# Fitting a nanobody to an acyl carrier protein

The target is an acyl carrier protein from Actinomycetota, one of a family of small proteins that ferry acyl chains between enzymes. The site of interest is a patch of helices and adjoining loops, where hydrophobic side chains sit among charged ones.

Target sequence: MRKKGELVSDHTYEDRLAIREALQQFGRLNRPVAQLSDDSDLFAVGFTSHATVNVMLAIEDALDIEFPDELLNRSTFASIDSLAGAVQLSRGQL

Starting nanobody: DVQLVESGGGSVQAGGSLRLSCAASGRISSNTIMAWFRQAPGKEREFVVAILWGSGIASYADSVKGRFTISVDNAKDTVYLQMNSLKPEDTAVYYCAAHQLGRGPYESEDYWGLGTQVTVSS

Co-folded model of the target and the binder:
């Protein structure tokens, strides 16, 4: 049974899948999420400030987390990378 | 429990293609993530690709994007990895893995196959 290193490194892709699904369903982007890289500027492809709320809620539900208020700013929603970073920071809070 | 059986590995020359299969038995739901990892001798296991069973949303490692394609067959509870334009650097044991999305922080319900060898010669 090999748990230690596998569990920690193996699950970061889960966050990105949940983020991509939330963006596909609720982001109202002007192109399919499959065409985006993790560093693509989401606001440049039609992500609006009101869509960010729906995307945030979908991510929180899918991953059973809650974003701290200090992470609820425009830069957090600028890319899949920035959202993934915010998810990891949110897991660090108990 | 989920049991995972990989198949389709083998030897191929650089530039060739292989298609890996991962047959799952047990609980497969829309929240199930199916993933491929690989491990070359002397290296740490690395992520290759994952797919969310229900939606088909996938995320690829940069090193395989554009060359590998993951897909699901709901009727057979099977995930496929189509590997094109193979390089010697793709040589590794490929492992299929499964777990449920959304059990934070990390619930340990990961299931792993035994792996299938892929060898790409120049």
């Amino acid at each position: 049974m090999r748990k230690k290193g596998e569990l920690v490194s193996d699950h970061t892709y889960e966050d990105r899948l949940a983020i991509r699904e939330a963006l596909q369903q609720f982001g109202r982007l002007n192109r399919p999420v499959a065409q985006l890289s993790d560093d693509s500027d989401l606001f440049a492809v039609g992500f609006t400030s009101h869509a960010t709320v729906n995307v945030m809620l979908a991510i929180e539900d899918a991953l059973d987390i809650e974003f701290p208020d200090e992470l609820l700013n425009r830069s957090t929603f600028a890319s899949i990378d920035s959202l993934a970073g915010a998810v990891q920071l949110s897991r660090g809070q108990l | 429990d989920v049991q995972l059986v990989e198949s389709g590995g083998g030897s191929v020359q650089a530039g060739g293609s292989l298609r890996l299969s991962c047959a799952a038995s047990g609980r497969i739901s829309s929240n199930t993530i199916m993933a491929w990892f690989r491990q070359a001798p002397g290296k740490e296991r690395e992520f290759v690709v994952a797919i969310l069973w229900g939606s088909g949303i996938a995320s690829y490692a940069d090193s395989v994007k554009g060359r590998f394609t993951i897909s699901v067959d709901n009727a057979k509870d099977t995930v496929y990895l189509q590997m094109n334009s193979l390089k010697p650097e793709d040589t590794a044991v490929y492992y299929c893995a499964a777990h449920q999305l959304g059990r934070g922080p990390y619930e340990s319900e990961d299931y792993w196959g035994l792996g299938t060898q892929v060898t790409v010669s120049s």

All structures and outcomes here are computed, and none has been confirmed by experiment. Numbering runs sequentially along each chain and follows no antibody scheme. Each step makes substitutions in the parent, the best nanobody so far, within its binding loops, or CDRs.

## CDR2 and CDR3 at the target surface

Step 1 is G104V, in CDR3. The starting nanobody has no reliable placement on the target, so its Gly104 has no assignable contacts. Does the variant gain or lose affinity?

Prediction: It loses affinity. Its placement is also uncertain, so contacts cannot explain the loss. The starting design remains the parent.

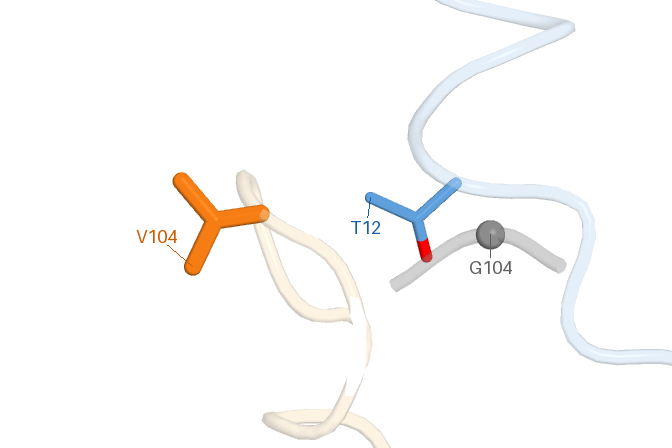
G104V in overlay near target Thr12, with the old side chain gray, the new one orange and target residues blue. Throughout, dashed lines are the polar contacts of just the one model drawn; the text counts only contacts that most of the models share.

Step 2 is L52I, in CDR2, where Leu52 likewise has no dependable partners. Would you expect it to loosen the nanobody's hold?

Prediction: No, it tightens it, and the variant becomes the parent. A defined pose emerges, with Ile52 resting against target Leu17 and Glu21. Isoleucine branches closer to the backbone than leucine, which may fit this helix surface better.

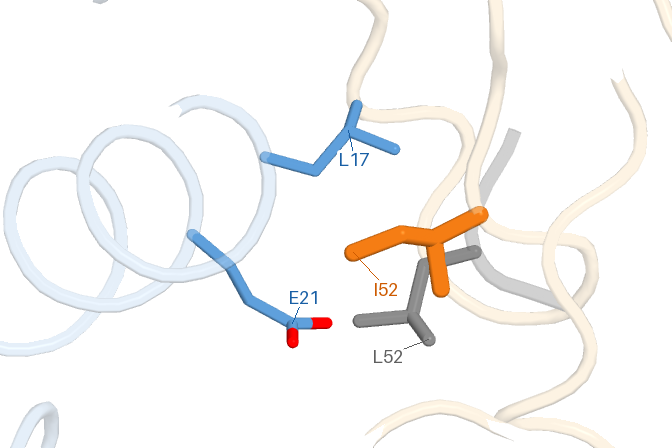
L52I beside target Leu17 and Glu21.

Step 3 is D110E, in CDR3, where Asp110 shares a backbone-to-backbone hydrogen bond with target Lys3. Is it fair to say this variant outperforms the parent?

Prediction: No, it falls far short and is dropped. The complex no longer settles into a clear arrangement. Glutamate keeps the charge and adds only a methylene, and the old backbone contact does not explain such sensitivity.

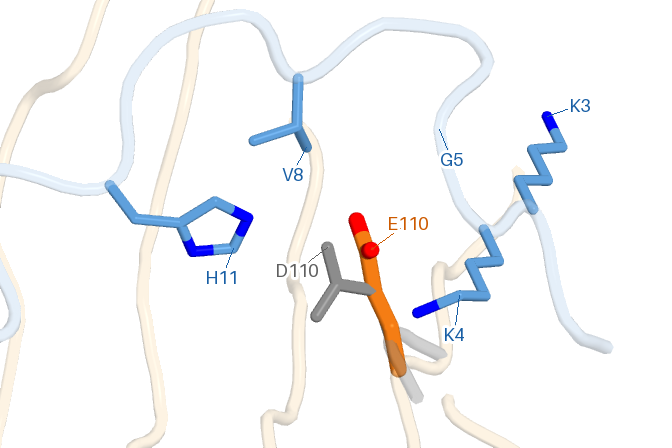
D110E in overlay with target Lys3, Lys4, Gly5, Val8 and His11.

Step 4 is L101Y, replacing a CDR3 leucine that lies against target Glu14. Does it damage binding?

Prediction: It does, severely, and the parent stays. The variant cannot be placed with confidence, perhaps because a rigid aromatic ring needs more room than this spot offers.

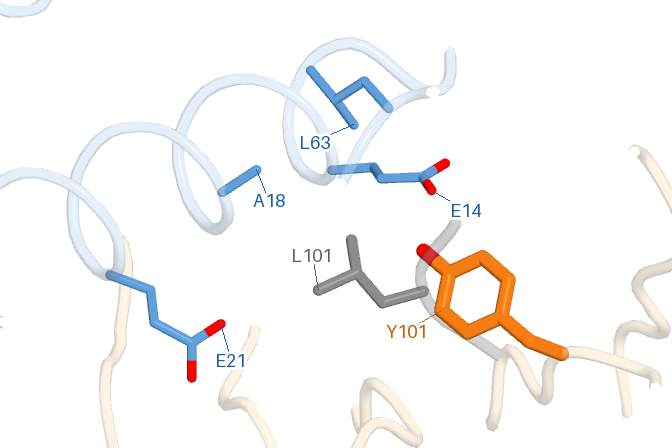
L101Y in overlay with target Glu14, Ala18, Glu21 and Leu63.

Step 5 is I57V+L101I+G102S. In CDR2, Ile57 leans on target Arg20, Glu21 and Gln24. In CDR3, Leu101 meets target Glu14, while Gly102 grazes target Glu14 and Ala62. Is this bad news for binding?

Prediction: Yes, binding suffers badly, and the set is discarded. No trustworthy pose remains, and the loss cannot be pinned on any one substitution.

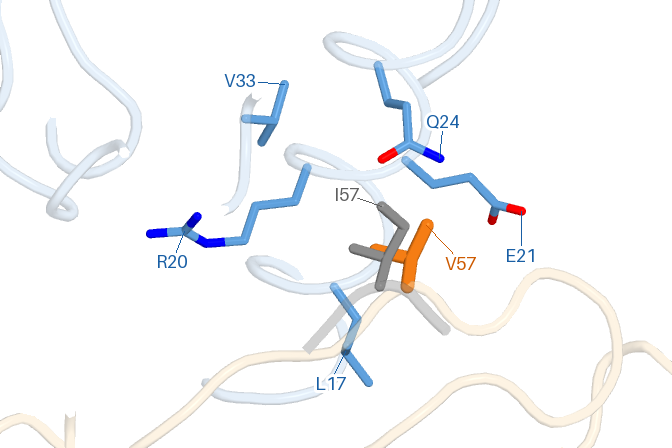
I57V with target Leu17, Arg20, Glu21, Gln24 and Val33.

## Along the CDR3 loop

Step 6 is L101I+E107A+D110K. The nanobody's Leu101 rests on target Glu14, its Glu107 has no consistent partner, and its Asp110 bonds through the backbone to target Lys3. Does the combination give better affinity than the parent has?

Prediction: Yes, better affinity, and all three carry forward. The pose shifts: Ile101 brushes target Glu14, Ala62 and Leu63, the Ala107 backbone hydrogen-bonds to target His11, and Lys110 lies against target Tyr13. The nanobody's Gly104 backbone also gains hydrogen bonds to the target's Leu63 backbone and Arg91. Removing two negative charges and adding a positive one plausibly suits this acidic surface, though no substitution earns the credit alone.

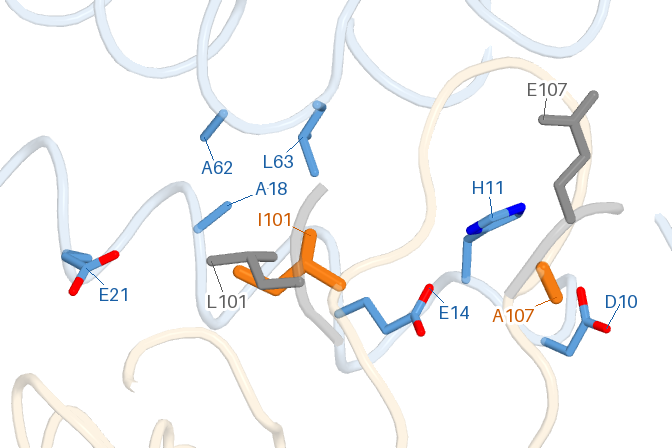
L101I+E107A with target Asp10, His11, Glu14, Ala18, Glu21, Ala62 and Leu63.

Step 7 is G104T, at the glycine whose backbone now bonds to target Leu63 and Arg91. Is affinity gained or lost?

Prediction: Much affinity is lost, so glycine stays. The variant has no convincing pose. A branched side chain probably hinders the close approach or backbone shape those bonds require.

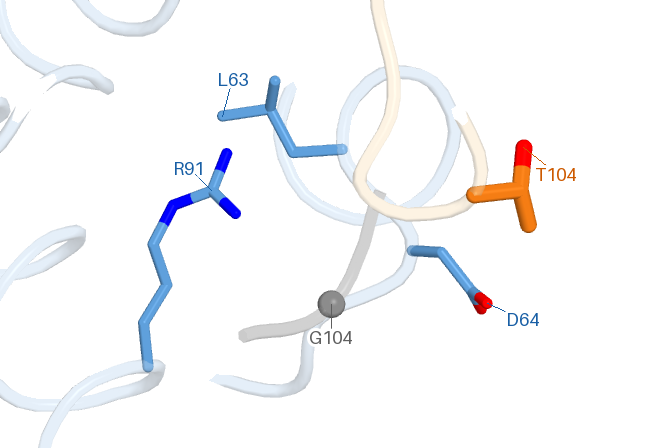
G104T in overlay with target Leu63, Asp64 and Arg91.

Step 8 is Q100L+I101T+R103V. In CDR3, Gln100 skims target Glu14, and Ile101 lightly meets target Glu14, Ala62 and Leu63. The loop's Arg103 hydrogen-bonds to the backbone of target Asp61 and rests on target Asp64. Would you expect a looser hold?

Prediction: Yes, far looser, and the parent is kept. The placement becomes unreliable. Losing arginine beside an acidic patch is a plausible cause, but the other substitutions may contribute.

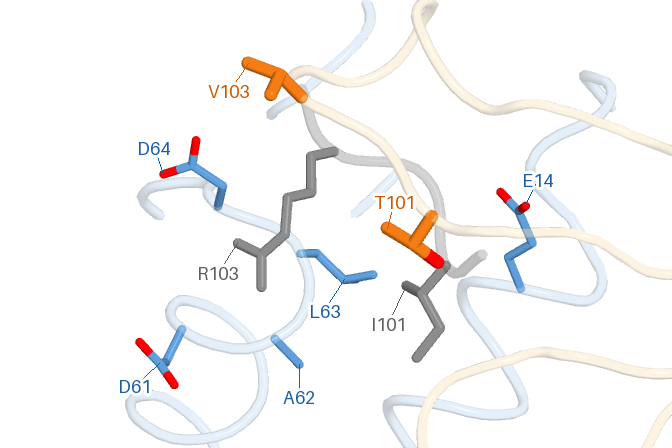
I101T+R103V in overlay with target Glu14, Asp61, Ala62, Leu63 and Asp64.

Step 9 is H99G, removing a CDR3 histidine that both presses against and hydrogen-bonds to target Tyr13 and Glu14. Does this variant outperform the parent?

Prediction: No, it underperforms and is set aside. Gly99 makes no lasting contact, and backbone bonds vanish farther along CDR3, from Gly102 to target Glu14 and from Gly104 to target Leu63 and Arg91. The histidine seems to brace the loop as well as grip the target.

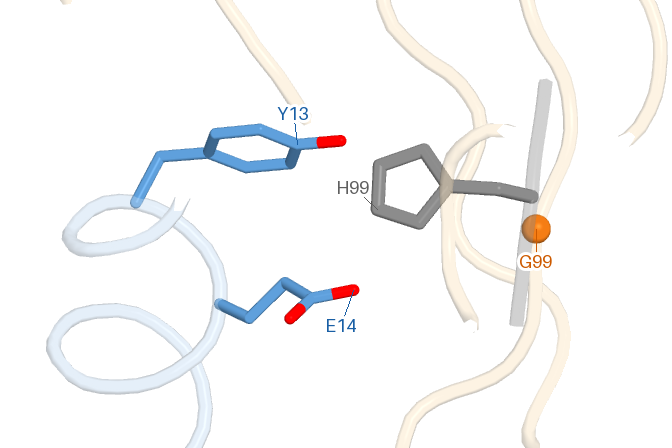
H99G beside target Tyr13 and Glu14.

## The CDR2 face and the middle of CDR3

Step 10 is I52P+S55T+S59D. In CDR2, Ile52 covers target Leu17 and Glu21, Ser55 hydrogen-bonds to that glutamate, and Ser59 sits against that leucine. Does the set damage binding?

Prediction: It does; binding suffers, and the parent stands. In a different pose, Pro52 meets target Ala34, Thr55 grazes target Gln35, and Asp59 lies near the like charge of target Asp38. Together, the substitutions apparently spoil CDR2's fit to its former patch.

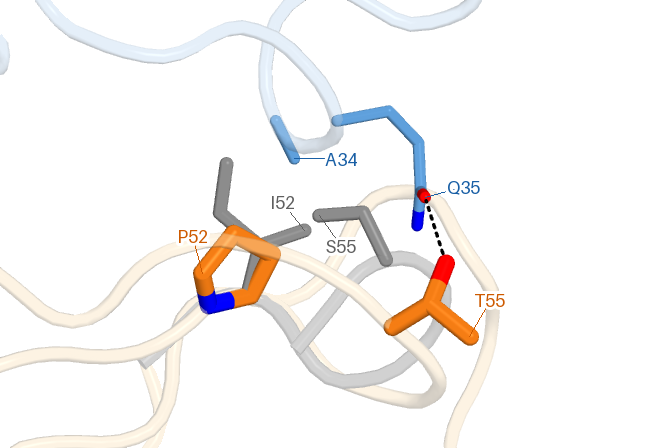
I52P+S55T in overlay with target Ala34 and Gln35.

Step 11 is G104E, adding an acid where the CDR3 backbone bonds to target Leu63 and Arg91. Is that bad news for binding?

Prediction: Yes, binding drops sharply, and glycine is retained. No clear pose survives. Target Asp64 might repel glutamate, but since neutral replacements also lose, a need for glycine's size or flexibility is the simpler reading.

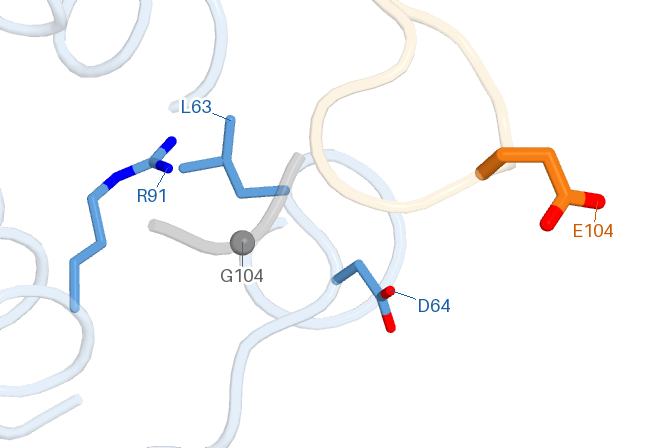
G104E in overlay with target Leu63, Asp64 and Arg91.

Step 12 is I57V alone, trimming the CDR2 isoleucine that touches target Arg20, Glu21 and Gln24. Does it give better affinity than the parent has?

Prediction: Yes, affinity improves, making this the new parent. Val57 keeps target Arg20 and Glu21 but releases Gln24. In CDR3, Arg103 stops packing against target Asp64, and Gly104 loses its bond to target Arg91. A smaller side chain may seat more easily, but these contacts do not explain the gain.

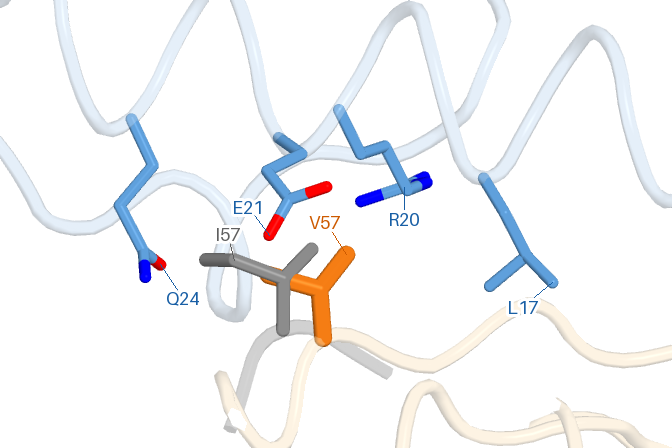
I57V with target Leu17, Arg20, Glu21 and Gln24.

Step 13 is R103P, at the CDR3 arginine now hydrogen-bonded to the backbone of target Asp61 and Ala62. Does the variant gain or lose affinity?

Prediction: It loses a great deal, so arginine stays. The nanobody has no dependable placement. Proline cannot donate those hydrogen bonds, and its ring may also distort the loop.

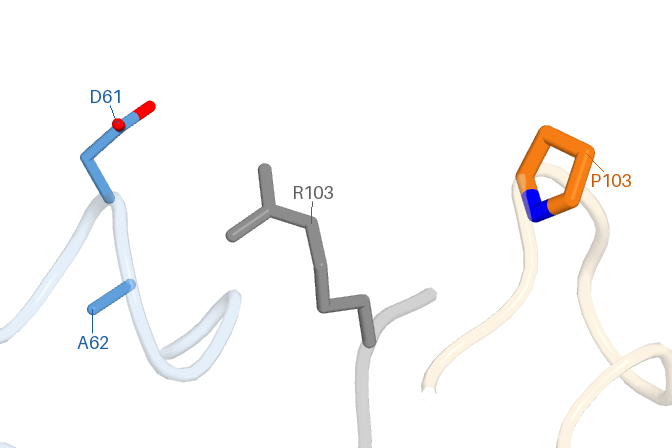
R103P in overlay with target Asp61 and Ala62.

Step 14 is A58V, enlarging a CDR2 alanine that only just reaches target Leu17 and Arg20. Would you expect the hold to loosen?

Prediction: Yes, it loosens, and alanine is kept. Val58 makes the same faint contacts. In CDR3, Ile101 gains packing against target Ala18, but Arg103 loses its bonds to target Asp61 and Ala62. The added bulk may nudge the nanobody enough to disturb that distant anchor.

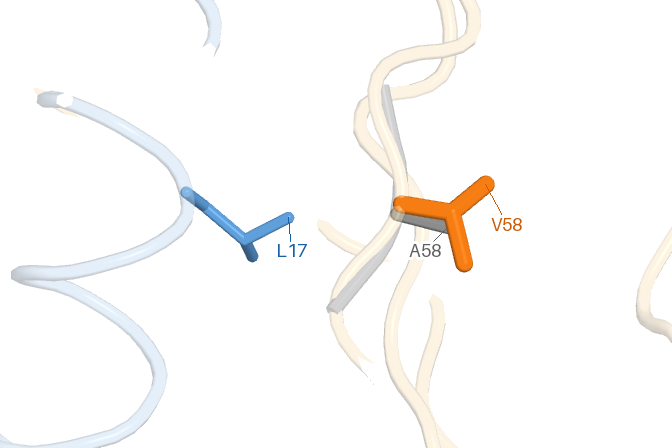
A58V beside target Leu17.

## CDR3 and the surface around target Tyr13

Step 15 is K110Q. In the current parent, Lys110 of CDR3 forms a salt bridge with target Asp10. Can we say the variant outperforms the parent?

Prediction: No, it does far worse and is dropped. Gln110 rests on target Val8, with the salt bridge gone. The nanobody's Arg103 gains a salt bridge to target Asp61 but loses its bond to target Ala62. Positive charge at position 110 appears valuable in this pose.

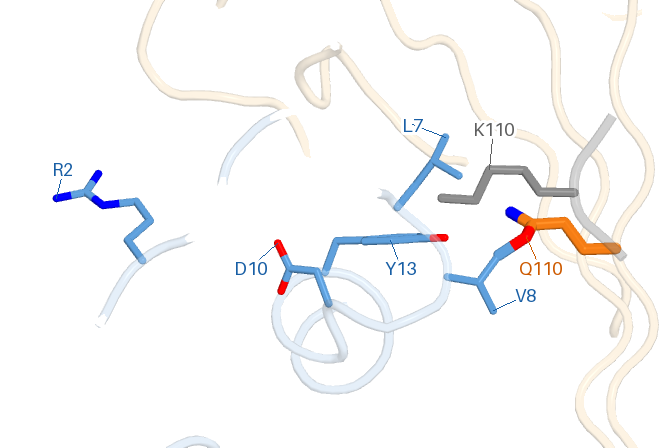
K110Q with target Arg2, Leu7, Val8, Asp10 and Tyr13.

Step 16 is G104S. The backbone of this CDR3 glycine currently hydrogen-bonds to target Asp64. Does serine damage binding?

Prediction: It does; binding suffers, and the parent remains. The pose shifts, leaving Ser104 without a steady partner. The nanobody's Ile101 and Pro105 pick up target Ala18 and His11, respectively, but its Arg103 loses the bonds to target Asp61 and Ala62. Even a small side chain seems to disrupt this stretch.

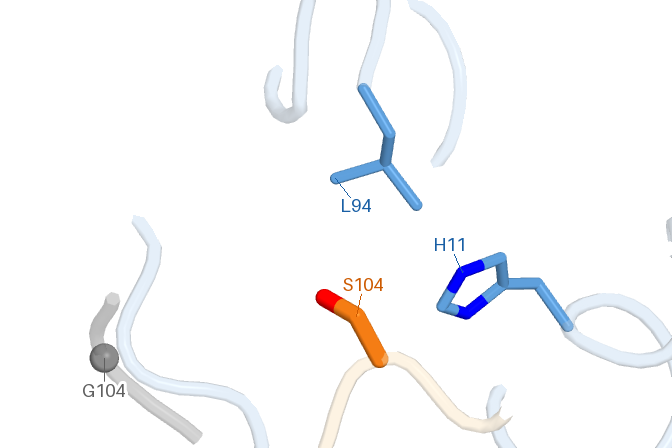
G104S in overlay with target His11 and Leu94.

Step 17 is G102S alone, at a CDR3 glycine in glancing contact with target Glu14, Ala62 and Leu63. Is it bad news for binding?

Prediction: No, good news: binding rises, and the variant becomes the parent. In a shifted pose, Ser102 nestles against target His11, bonds through its backbone to target Glu14 and Arg91, and offers its hydroxyl to that glutamate. The nanobody's Ile101 gains packing with target Ala18 and Leu63, and its Arg103 with target Asp64. Its Lys65 also leaves the like charge of target Arg20.

These gains probably outweigh the lost hydrogen bond from nanobody His99 to target Glu14. Every substitution from the unsuccessful step 5 is now in the parent, suggesting that their effect depends on the surrounding sequence.

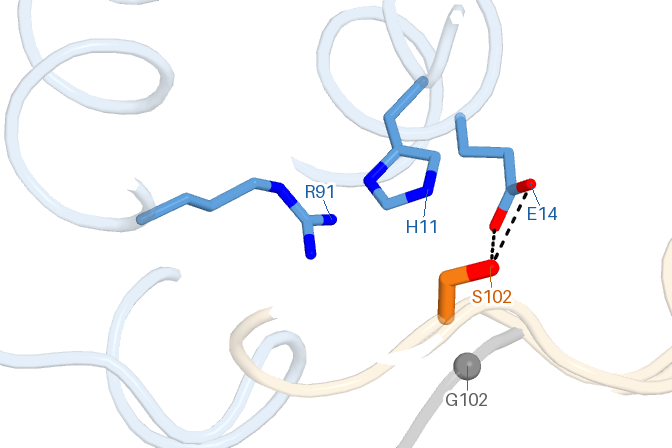
G102S with target His11, Glu14 and Arg91.

Step 18 is A58S+R103Y+Y106L. In CDR2, Ala58 skims target Leu17 and Arg20. In CDR3, Arg103 bonds to the backbone of target Asp61 and Ala62 and lies along target Leu63 and Asp64, while Tyr106 brushes target His11. Does the set give better affinity than the parent has?

Prediction: No, much poorer affinity, and it is discarded. Ser58 keeps alanine's light contacts, but Tyr103 and Leu106 find no stable partners, and nanobody Ser102 loses its hydrogen bonds. Restored links from nanobody His99 to target Glu14 and nanobody Lys110 to target Asp10 do not compensate. Losing arginine is a likely contributor, though it is not isolated here.

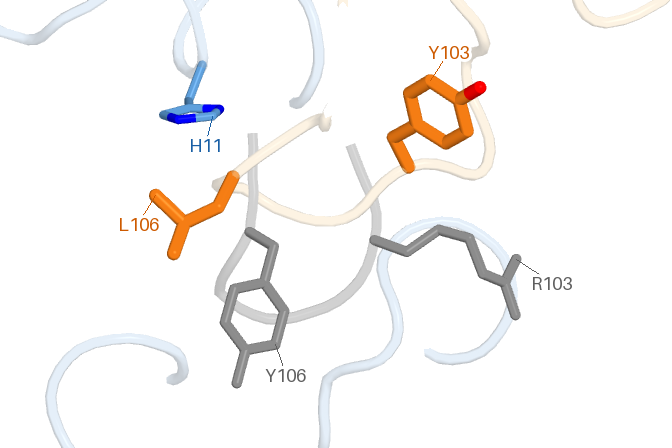
R103Y+Y106L in overlay with target His11.

Step 19 is A50I, at a CDR2 alanine that sits against target Tyr13. Is affinity gained or lost?

Prediction: It falls steeply, and alanine stays. The variant has no reliable pose. Target Tyr13 also contacts nanobody Phe37, Phe47 and His99 in the parent, so isoleucine probably fills space the tyrosine ring needs.

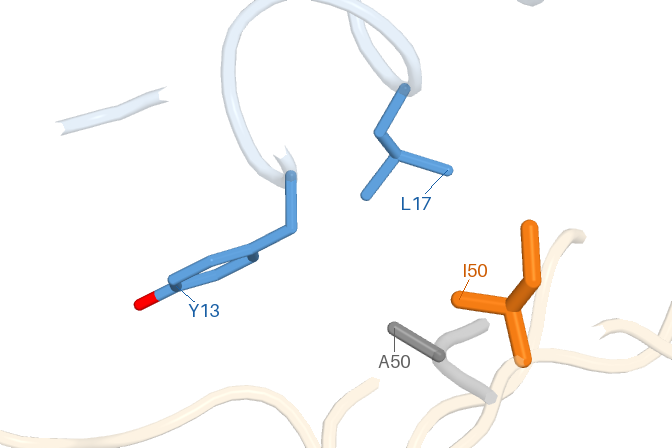
A50I in overlay with target Tyr13 and Leu17.

## The whole interface

The best design is the one from step 17, carrying L52I+I57V+L101I+G102S+E107A+D110K. It is predicted to bind far better than the start, with a confidently modelled interface.

Final sequence: DVQLVESGGGSVQAGGSLRLSCAASGRISSNTIMAWFRQAPGKEREFVVAIIWGSGVASYADSVKGRFTISVDNAKDTVYLQMNSLKPEDTAVYYCAAHQISRGPYASEKYWGLGTQVTVSS

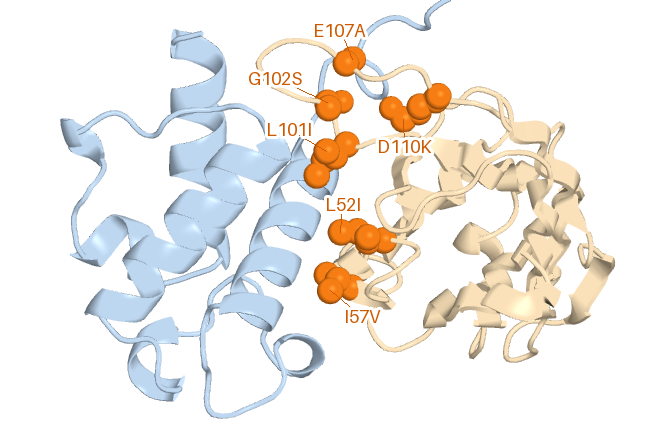
The final complex, with the target pale blue, the nanobody pale orange and side chains that differ from the start as orange spheres.

The predictions favor compact side chains against the target helix running from Tyr13 to Glu21. Target Tyr13 fits among nanobody Phe37, Phe47, Ala50 and His99, with a small residue preferred at 50 and a hydrogen-bonding ring at 99. Target Leu17 is covered by nanobody Ile33, Ile52 and Ser59. Nearby, the nanobody's Val57 lies against target Arg20 and Glu21, and its Ser55 bonds to that glutamate.

In CDR3, they favor an aliphatic residue at 101, serine at 102 to bond with target Glu14, arginine at 103 to reach the backbone of target Asp61 and Ala62, and glycine at 104 for backbone bonds to target Leu63 and Arg91. Lysine is preferred at 110, although its salt bridge does not persist in the final model.

The substitutions to avoid, by these predictions, add bulk at nanobody positions 50 or 58, put tyrosine at 101, remove His99 or Arg103, or neutralize Lys110. Position 104 is best left as glycine, since every side chain tried there lowers predicted binding.